Side-chain preferences of a minibinder against an Enterococcus PqqD family protein

The target is a PqqD family protein from Enterococcus, and the sequence used may represent one domain of it. The binding site consists mainly of strands and adjoining loops, with a neighbouring patch contributed by helices.

Target sequence: MKINEQVIYEKMGNEVYLNIEDDSFVLDNEVSIYIFDLLKVEQTPEGIKQLVREKFPSTEEFTDEEKEEYIDEFLFVLQKNHIIH

Starting 92-residue minibinder: QAKKMDKNLPLRDPTKLQRKKMKKLLKIDRKLLKKWKKKDPKNKENRRIVNRLILFIDVIAYLARNPDISDEKVDEILDDIEEILKEIIKLQ

Modelled complex:
């Protein structure tokens, strides 16, 4: 999976603003922005999960399973909106 | 989470300076958009600039309406948009 080449994006104010077709979105979470940066090249969901675990080590607040569910949900939203393919 | 920018919410209360700058940038952006839409649509760079100009209109509308964005961050984003618009002007 990889960012759709039709996506226009700009990093402004430590957030990522993006447009695809008629829809515009903001990524305002550092984990989401990191995942978006990873998706500038071809990735697998498992590769993303591993890199996120390394970049953002687990804390007592969230289990690895909860982080993986967040990543799966985020990637699903990106696919549903044609941001990635 | 990816948030879709809602442009239809009631206006929040931007500062007078922010409102003035938003109006200035929208005027510049819309003028550029009219110019770049007349350029060859088969050229990918022309389409990319058009889509970038549309994105900035959406972002400015979002900043004017989102109560959760600090004044400092609004100012940073407006400054970033202004710098990019200046670069686009140089390309014409």
């Amino acid at each position: 999976m990889k960012i759709n080449e039709q996506v226009i994006y700009e990093k402004m104010g430590n957030e990522v603003y993006l447009n695809i077709e008629d829809d515009s979105f903001v990524l305002d979470n550092e984990v989401s922005i990191y995942i978006f940066d990873l998706l500038k090249v071809e990735q697998t969901p498992e590769g993303i999960k591993q890199l996120v675990r390394e970049k953002f080590p687990s804390t007592e607040e969230f289990t690895d399973e909860e982080k993986e569910e967040y990543i799966d949900e985020f990637l699903f939203v990106l696919q549903k909106n044609h941001i990635i393919h | 989470q990816a948030k879709k920018m809602d442009k239809n919410l009631p206006l929040r209360d931007p500062t007078k300076l922010q409102r003035k700058k938003m109006k200035k940038l929208l005027k510049i952006d819309r003028k550029l958009l009219k110019k770049w839409k007349k350029k060859d649509p088969k050229n990918k760079e022309n389409r990319r600039i058009v889509n970038r100009l549309i994105l900035f209109i959406d972002v400015i509308a979002y900043l004017a309406r989102n109560p959760d964005i600090s004044d400092e961050k609004v100012d940073e984003i407006l400054d970033d948009i202004e710098e990019i618009l200046k670069e686009i002007i140089k390309l014409q």

All structures and binding effects described here come from computation, and none has been measured.

In the starting complex, the binder's N-terminal loop pairs with the backbone of target S24 and V26, while its second and third helices lie across target I8, E10, M12 and Y17. Every mutation is in the binder, and each design is built from and compared with the incumbent, the best design so far.

1. The F56Y and I84F design is predicted to underperform the starting design by a wide margin. Originally, binder F56 rests against target E10 and M12, and binder I84 just reaches E10. Both replacements add bulk and may crowd this shared spot, but the variant has no reliable pose to confirm it. The starting design remains the incumbent.

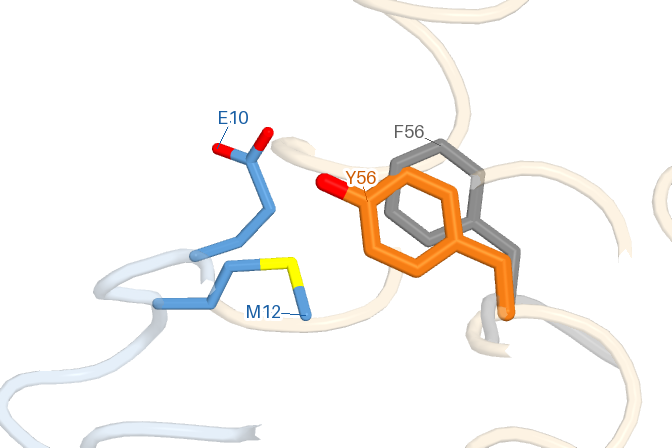
F56Y laid onto the earlier pose, with the old side chain gray, the new one orange, and target E10 and M12 blue. The close-ups each come from a single predicted structure, whose polar contacts are dashed; the text goes by what most predictions agree on, which may be fewer bonds.

2. The predicted effect of N51Q on binding is a large improvement. Asparagine only lies against target I8. Glutamine keeps that contact and hydrogen-bonds to the backbone of target Q6 and to both backbone and side chain of target N19. Its extra methylene probably brings the amide within reach of these partners. Binder R48 also gains a bond to the backbone of target E5. N51Q is carried forward.

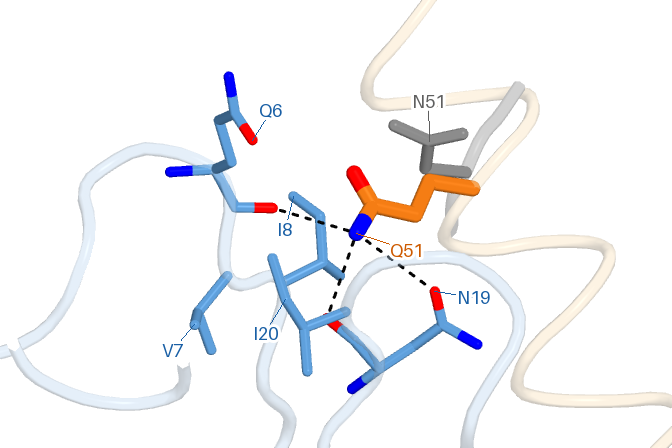
N51Q beside target Q6, I8 and N19.

3. With F56V, L63K and E76R, the binder is expected to bind more weakly than the incumbent. Binder K63 gains a salt bridge to target E15 and a hydrogen bond to Y17. However, valine gives up most of the phenylalanine's contact with target E10 and M12, binder R76 only grazes target G13, and binder Y62 and I77 leave target Y17. The lost packing apparently outweighs the polar gains.

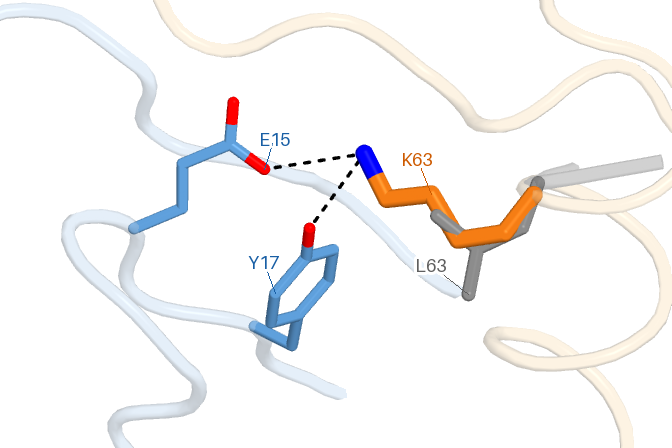
L63K with target E15 and Y17.

4. Modelling R52A with L55K gives severely impaired binding. In the incumbent, R52 forms a salt bridge with target E10, and L55 covers target Y17, L18 and N19. The variant cannot be placed with confidence. Removing an ion pair and putting a charge into a packed position are both plausible causes.

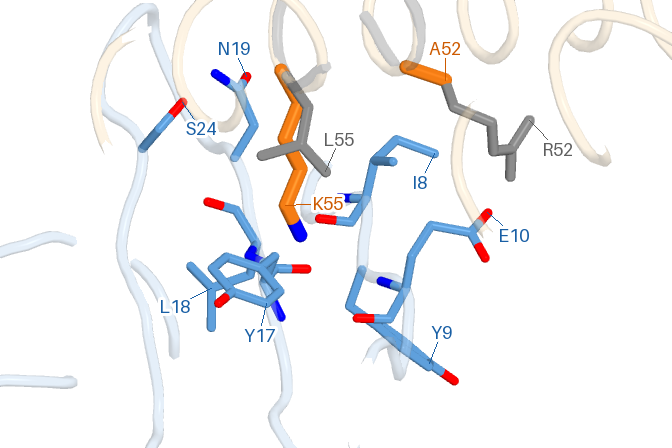
R52A and L55K laid onto the earlier pose, near target E10, Y17, L18 and N19.

5. Given Q51K, I77V and D80E, the variant is expected to fall short of the incumbent. Binder positions 77 and 80 keep their partners around target M12. Lysine at 51 retains only target I8, losing the hydrogen bonds to Q6 and N19. Since lysine cannot both donate and accept as an amide does, it is the likeliest cause, though it is not tested alone.

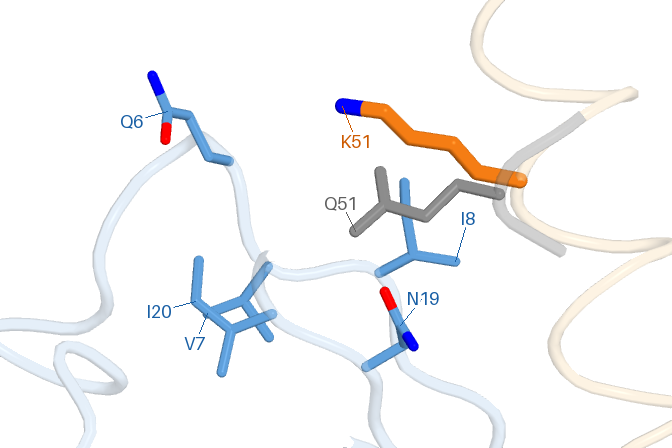
Q51K near target Q6, I8 and N19.

6. In the D58L variant, the binder's predicted hold on the target is far weaker. Aspartate sits against target S24 and hydrogen-bonds to it, which the similarly sized leucine cannot do. No dependable pose emerges, but this single mutation suggests that the serine needs a polar partner.

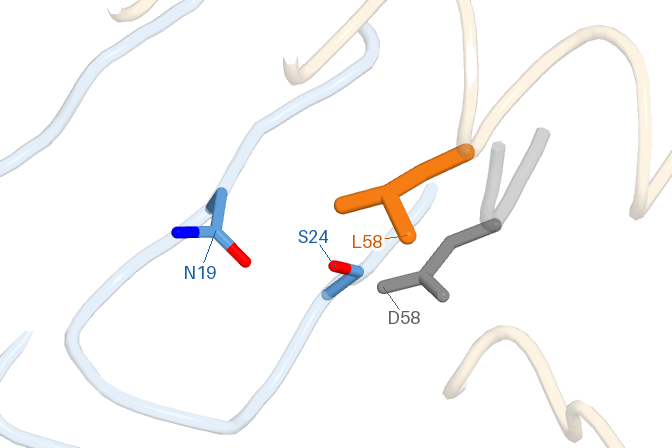
D58L with target N19 and S24.

7. The K73R and I77A design is computed to underperform the incumbent greatly. Arginine preserves the salt bridge to target E15 and adds contact with N14. Alanine still touches target M12 but no longer reaches Y17. Lost hydrophobic bulk at binder position 77 is the more evident explanation, although the two effects are not separated.

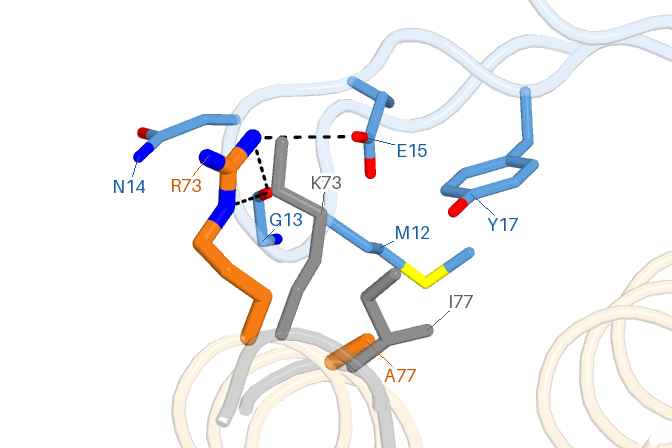
K73R and I77A among target M12, N14, E15 and Y17.

8. The modelled effect of A2M, R52Y and L55N is a large reduction in binding. Methionine reaches target F25, L27, L78 and I83, a nonpolar patch that alanine hardly engages. Meanwhile, tyrosine trades the salt bridge with target E10 for contacts with I8 and the Y9 backbone, and asparagine loses target Y17 and L18. These losses may mask any benefit at position 2.

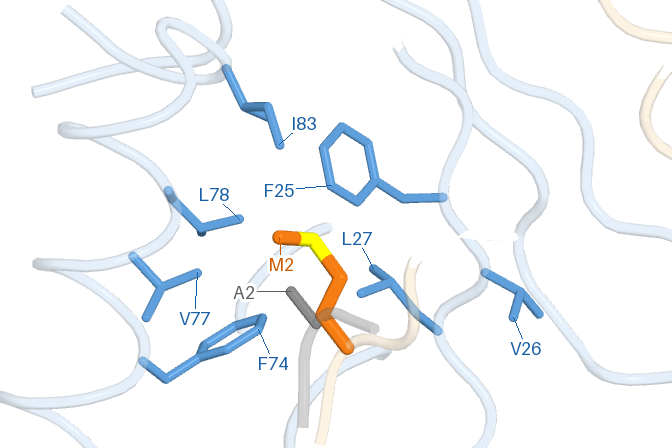
A2M with target F25, L27, L78 and I83.

9. A binder carrying R48F, L55I and E76F is predicted to bind much more weakly than the incumbent. Phenylalanine cannot reproduce the side-chain hydrogen bond from binder R48 to the target E5 backbone, and β-branched isoleucine may fit poorly against target Y17. Binder E76 previously lay against target G13. With the new pose uncertain, the cause stays unresolved.

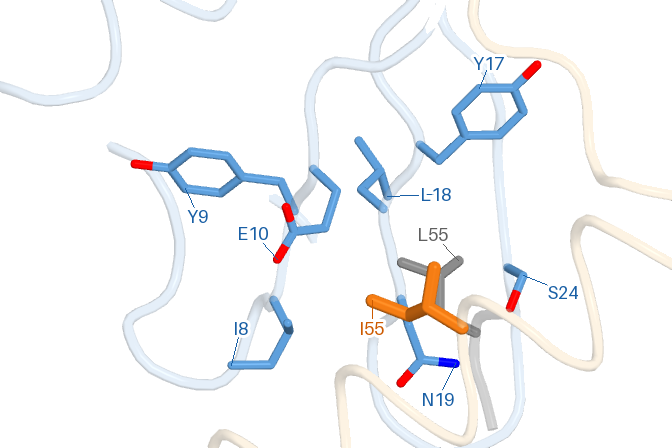
L55I near target Y17, L18 and N19.

10. In the Q1S and I77V variant, the computed hold on the target is stronger. The incumbent's Q1 leans on target Y70, whereas S1 makes backbone hydrogen bonds to target S32 and Y70, as Q1 did in the starting design. A smaller side chain may help the terminus settle there. Valine keeps target M12 and Y17. Neither mutation can be credited alone, and both are carried forward.

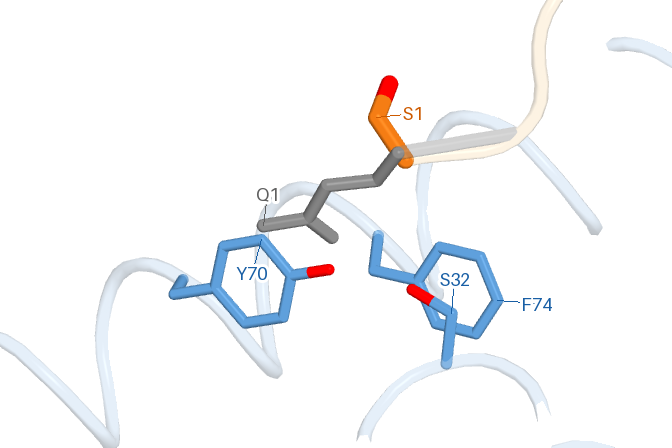
Q1S beside target S32, Y70 and F74.

11. The combination of A2I, E45R and V59I is predicted to underperform the incumbent. Binder I2 engages target F25, L27, F74 and V77, while position 45 has no lasting contact before or after. Binder I59 keeps target Y17 but loses M12, and binder F56 comes away from target E10 and M12. The larger residue at 59 may disturb this closely fitted helix face.

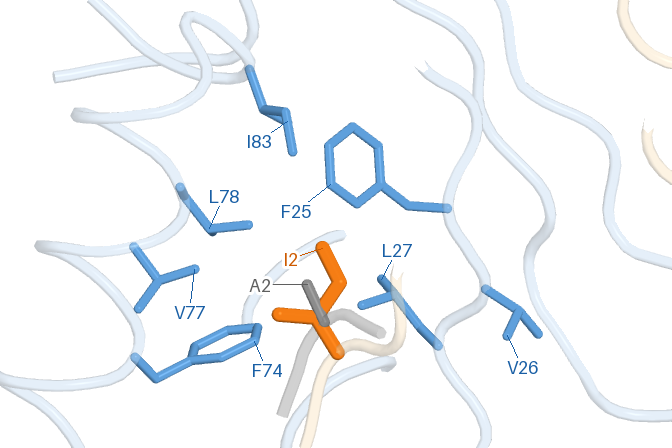
A2I with target F25, L27, F74 and V77.

12. The computed effect of I84K on binding is roughly neutral. Lysine maintains the isoleucine's packing against target E10 and M12 and adds a salt bridge to E10. The cost of taking the charges out of water may offset their attraction. The incumbent is retained.

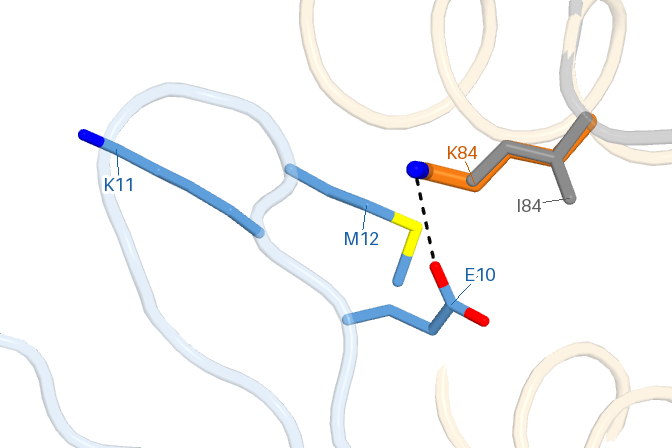
I84K beside target E10, K11 and M12.

13. With M5Q, L55H and I81V, the binder is expected to bind far more weakly than the incumbent. Binder M5 and L55 both contact target Y17 beforehand, and binder I81 contacts target M12. Making two of these polar and shortening the third plausibly erodes the hydrophobic interface, though no trustworthy pose is available.

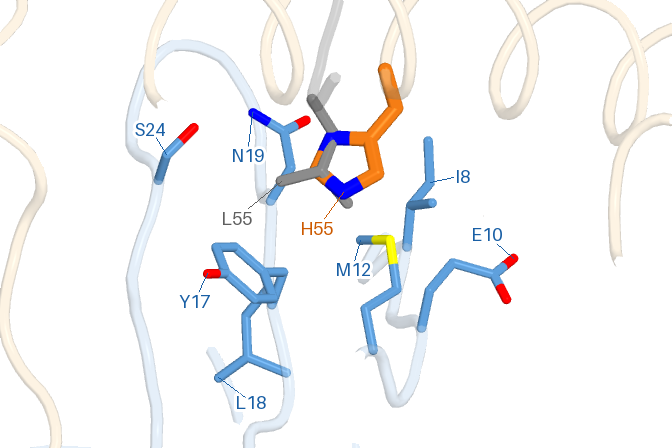
L55H among target M12, Y17, L18 and N19.

14. Modelling K73D gives essentially unaltered binding. Lysine lies against target G13 and E15 and bonds to the G13 backbone. Aspartate instead hydrogen-bonds to target N14, while sitting near the like charge of E15. Tolerance of a charge reversal suggests that this edge of the site is adaptable. The incumbent keeps K73.

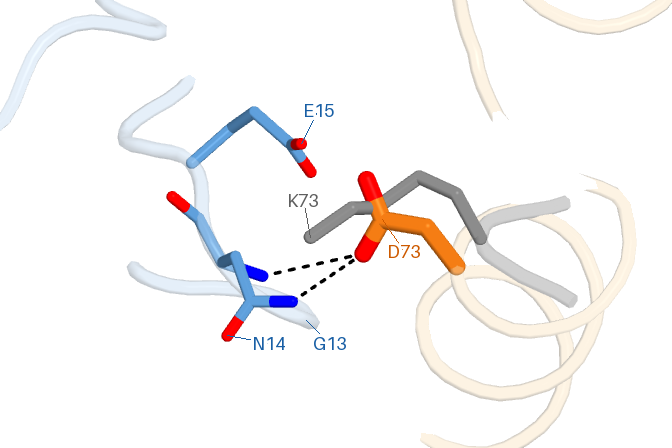
K73D with target G13, N14 and E15.

15. Given A2L, P14L and I84K, the variant is expected to surpass the incumbent. Where alanine only brushes the surface, binder L2 packs against target F25, L27, V77, L78 and I83. Binder position 14 makes no persistent contact in either form, and K84 again pairs with target E10. Because I84K alone is about neutral, filling the nonpolar patch is the likeliest source of the gain, although P14L could act indirectly. All three are carried forward.

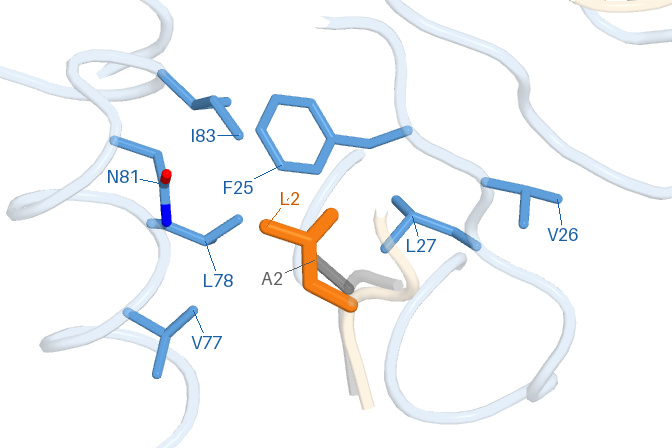
A2L among target F25, L27, V77, L78 and I83.

16. In the L2F and V59W variant, the modelled hold on the target is much weaker. The incumbent's L2 occupies the nonpolar patch, and its V59 fits against target M12 and Y17. Aromatic rings may be too large for either space, but the variant yields no credible pose to show which.

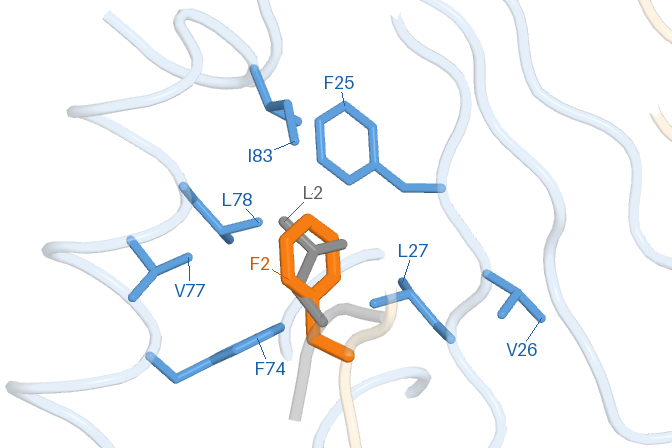
L2F near target F25, L27, F74 and L78.

17. The M5Y, Q51K and L55I design is predicted to underperform the incumbent substantially. Tyrosine preserves the methionine's contacts and adds target V26. Lysine again forfeits the hydrogen bonds to target Q6 and N19, isoleucine shifts from target Y17 and L18 toward I8 and Y9, and binder R48 loses its contacts. The damage therefore appears to centre on the binder's second helix, and the incumbent stands.

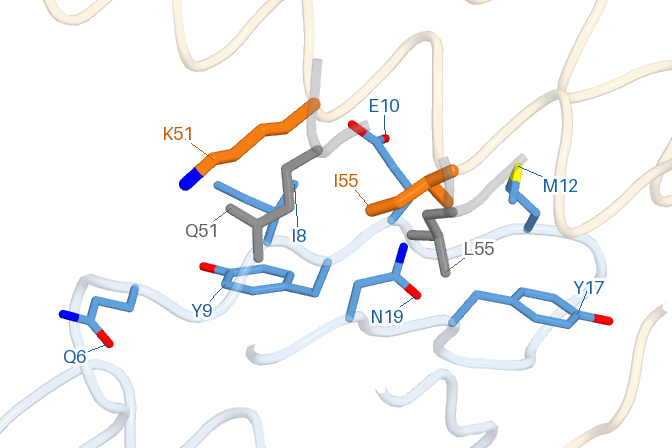
Q51K and L55I with target Q6, I8, Y17 and N19.

The best design overall is design 15, which carries Q1S, A2L, P14L, N51Q, I77V and I84K. Its interface is modelled with confidence, and its predicted binding is far better than that of the starting design.

Final sequence: SLKKMDKNLPLRDLTKLQRKKMKKLLKIDRKLLKKWKKKDPKNKENRRIVQRLILFIDVIAYLARNPDISDEKVDEVLDDIEEKLKEIIKLQ

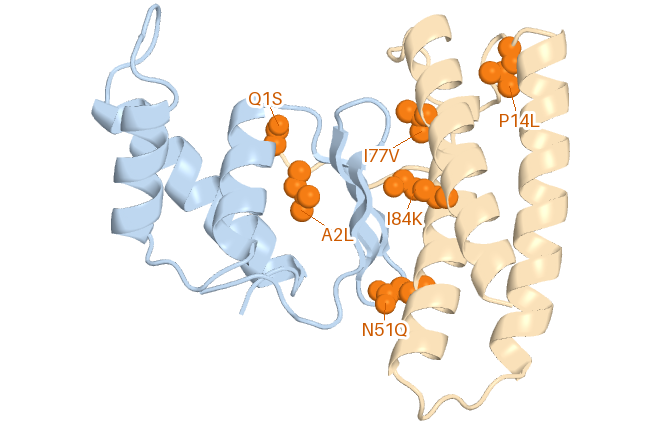
The final complex, with the target pale blue, the binder pale orange and side chains that differ from the start as orange spheres.

Against this target, the predictions favor a hydrophobic centre bordered by well-placed polar groups. Binder L55, F56, V59, Y62, V77 and I81 cover the surface around target M12 and Y17. The clearest evidence, from single mutations, supports glutamine at 51 facing target Q6 and N19, and aspartate at 58 facing target S24. At the N-terminus, the favored design combines serine at 1 and leucine at 2 with backbone pairing along the target strand. It also retains salt bridges from binder K3, K4 and R52 to target D28, D23 and E10, respectively.

The predictions disfavor leucine at 58 and, on the weaker evidence of combined mutations, lysine at 51, alanine at 77, larger residues at 59, and every tested replacement of L55 or F56. Changing charge at 73 or 84 makes little computed difference alone, and new contacts rarely appear to compensate for disturbing the central packing.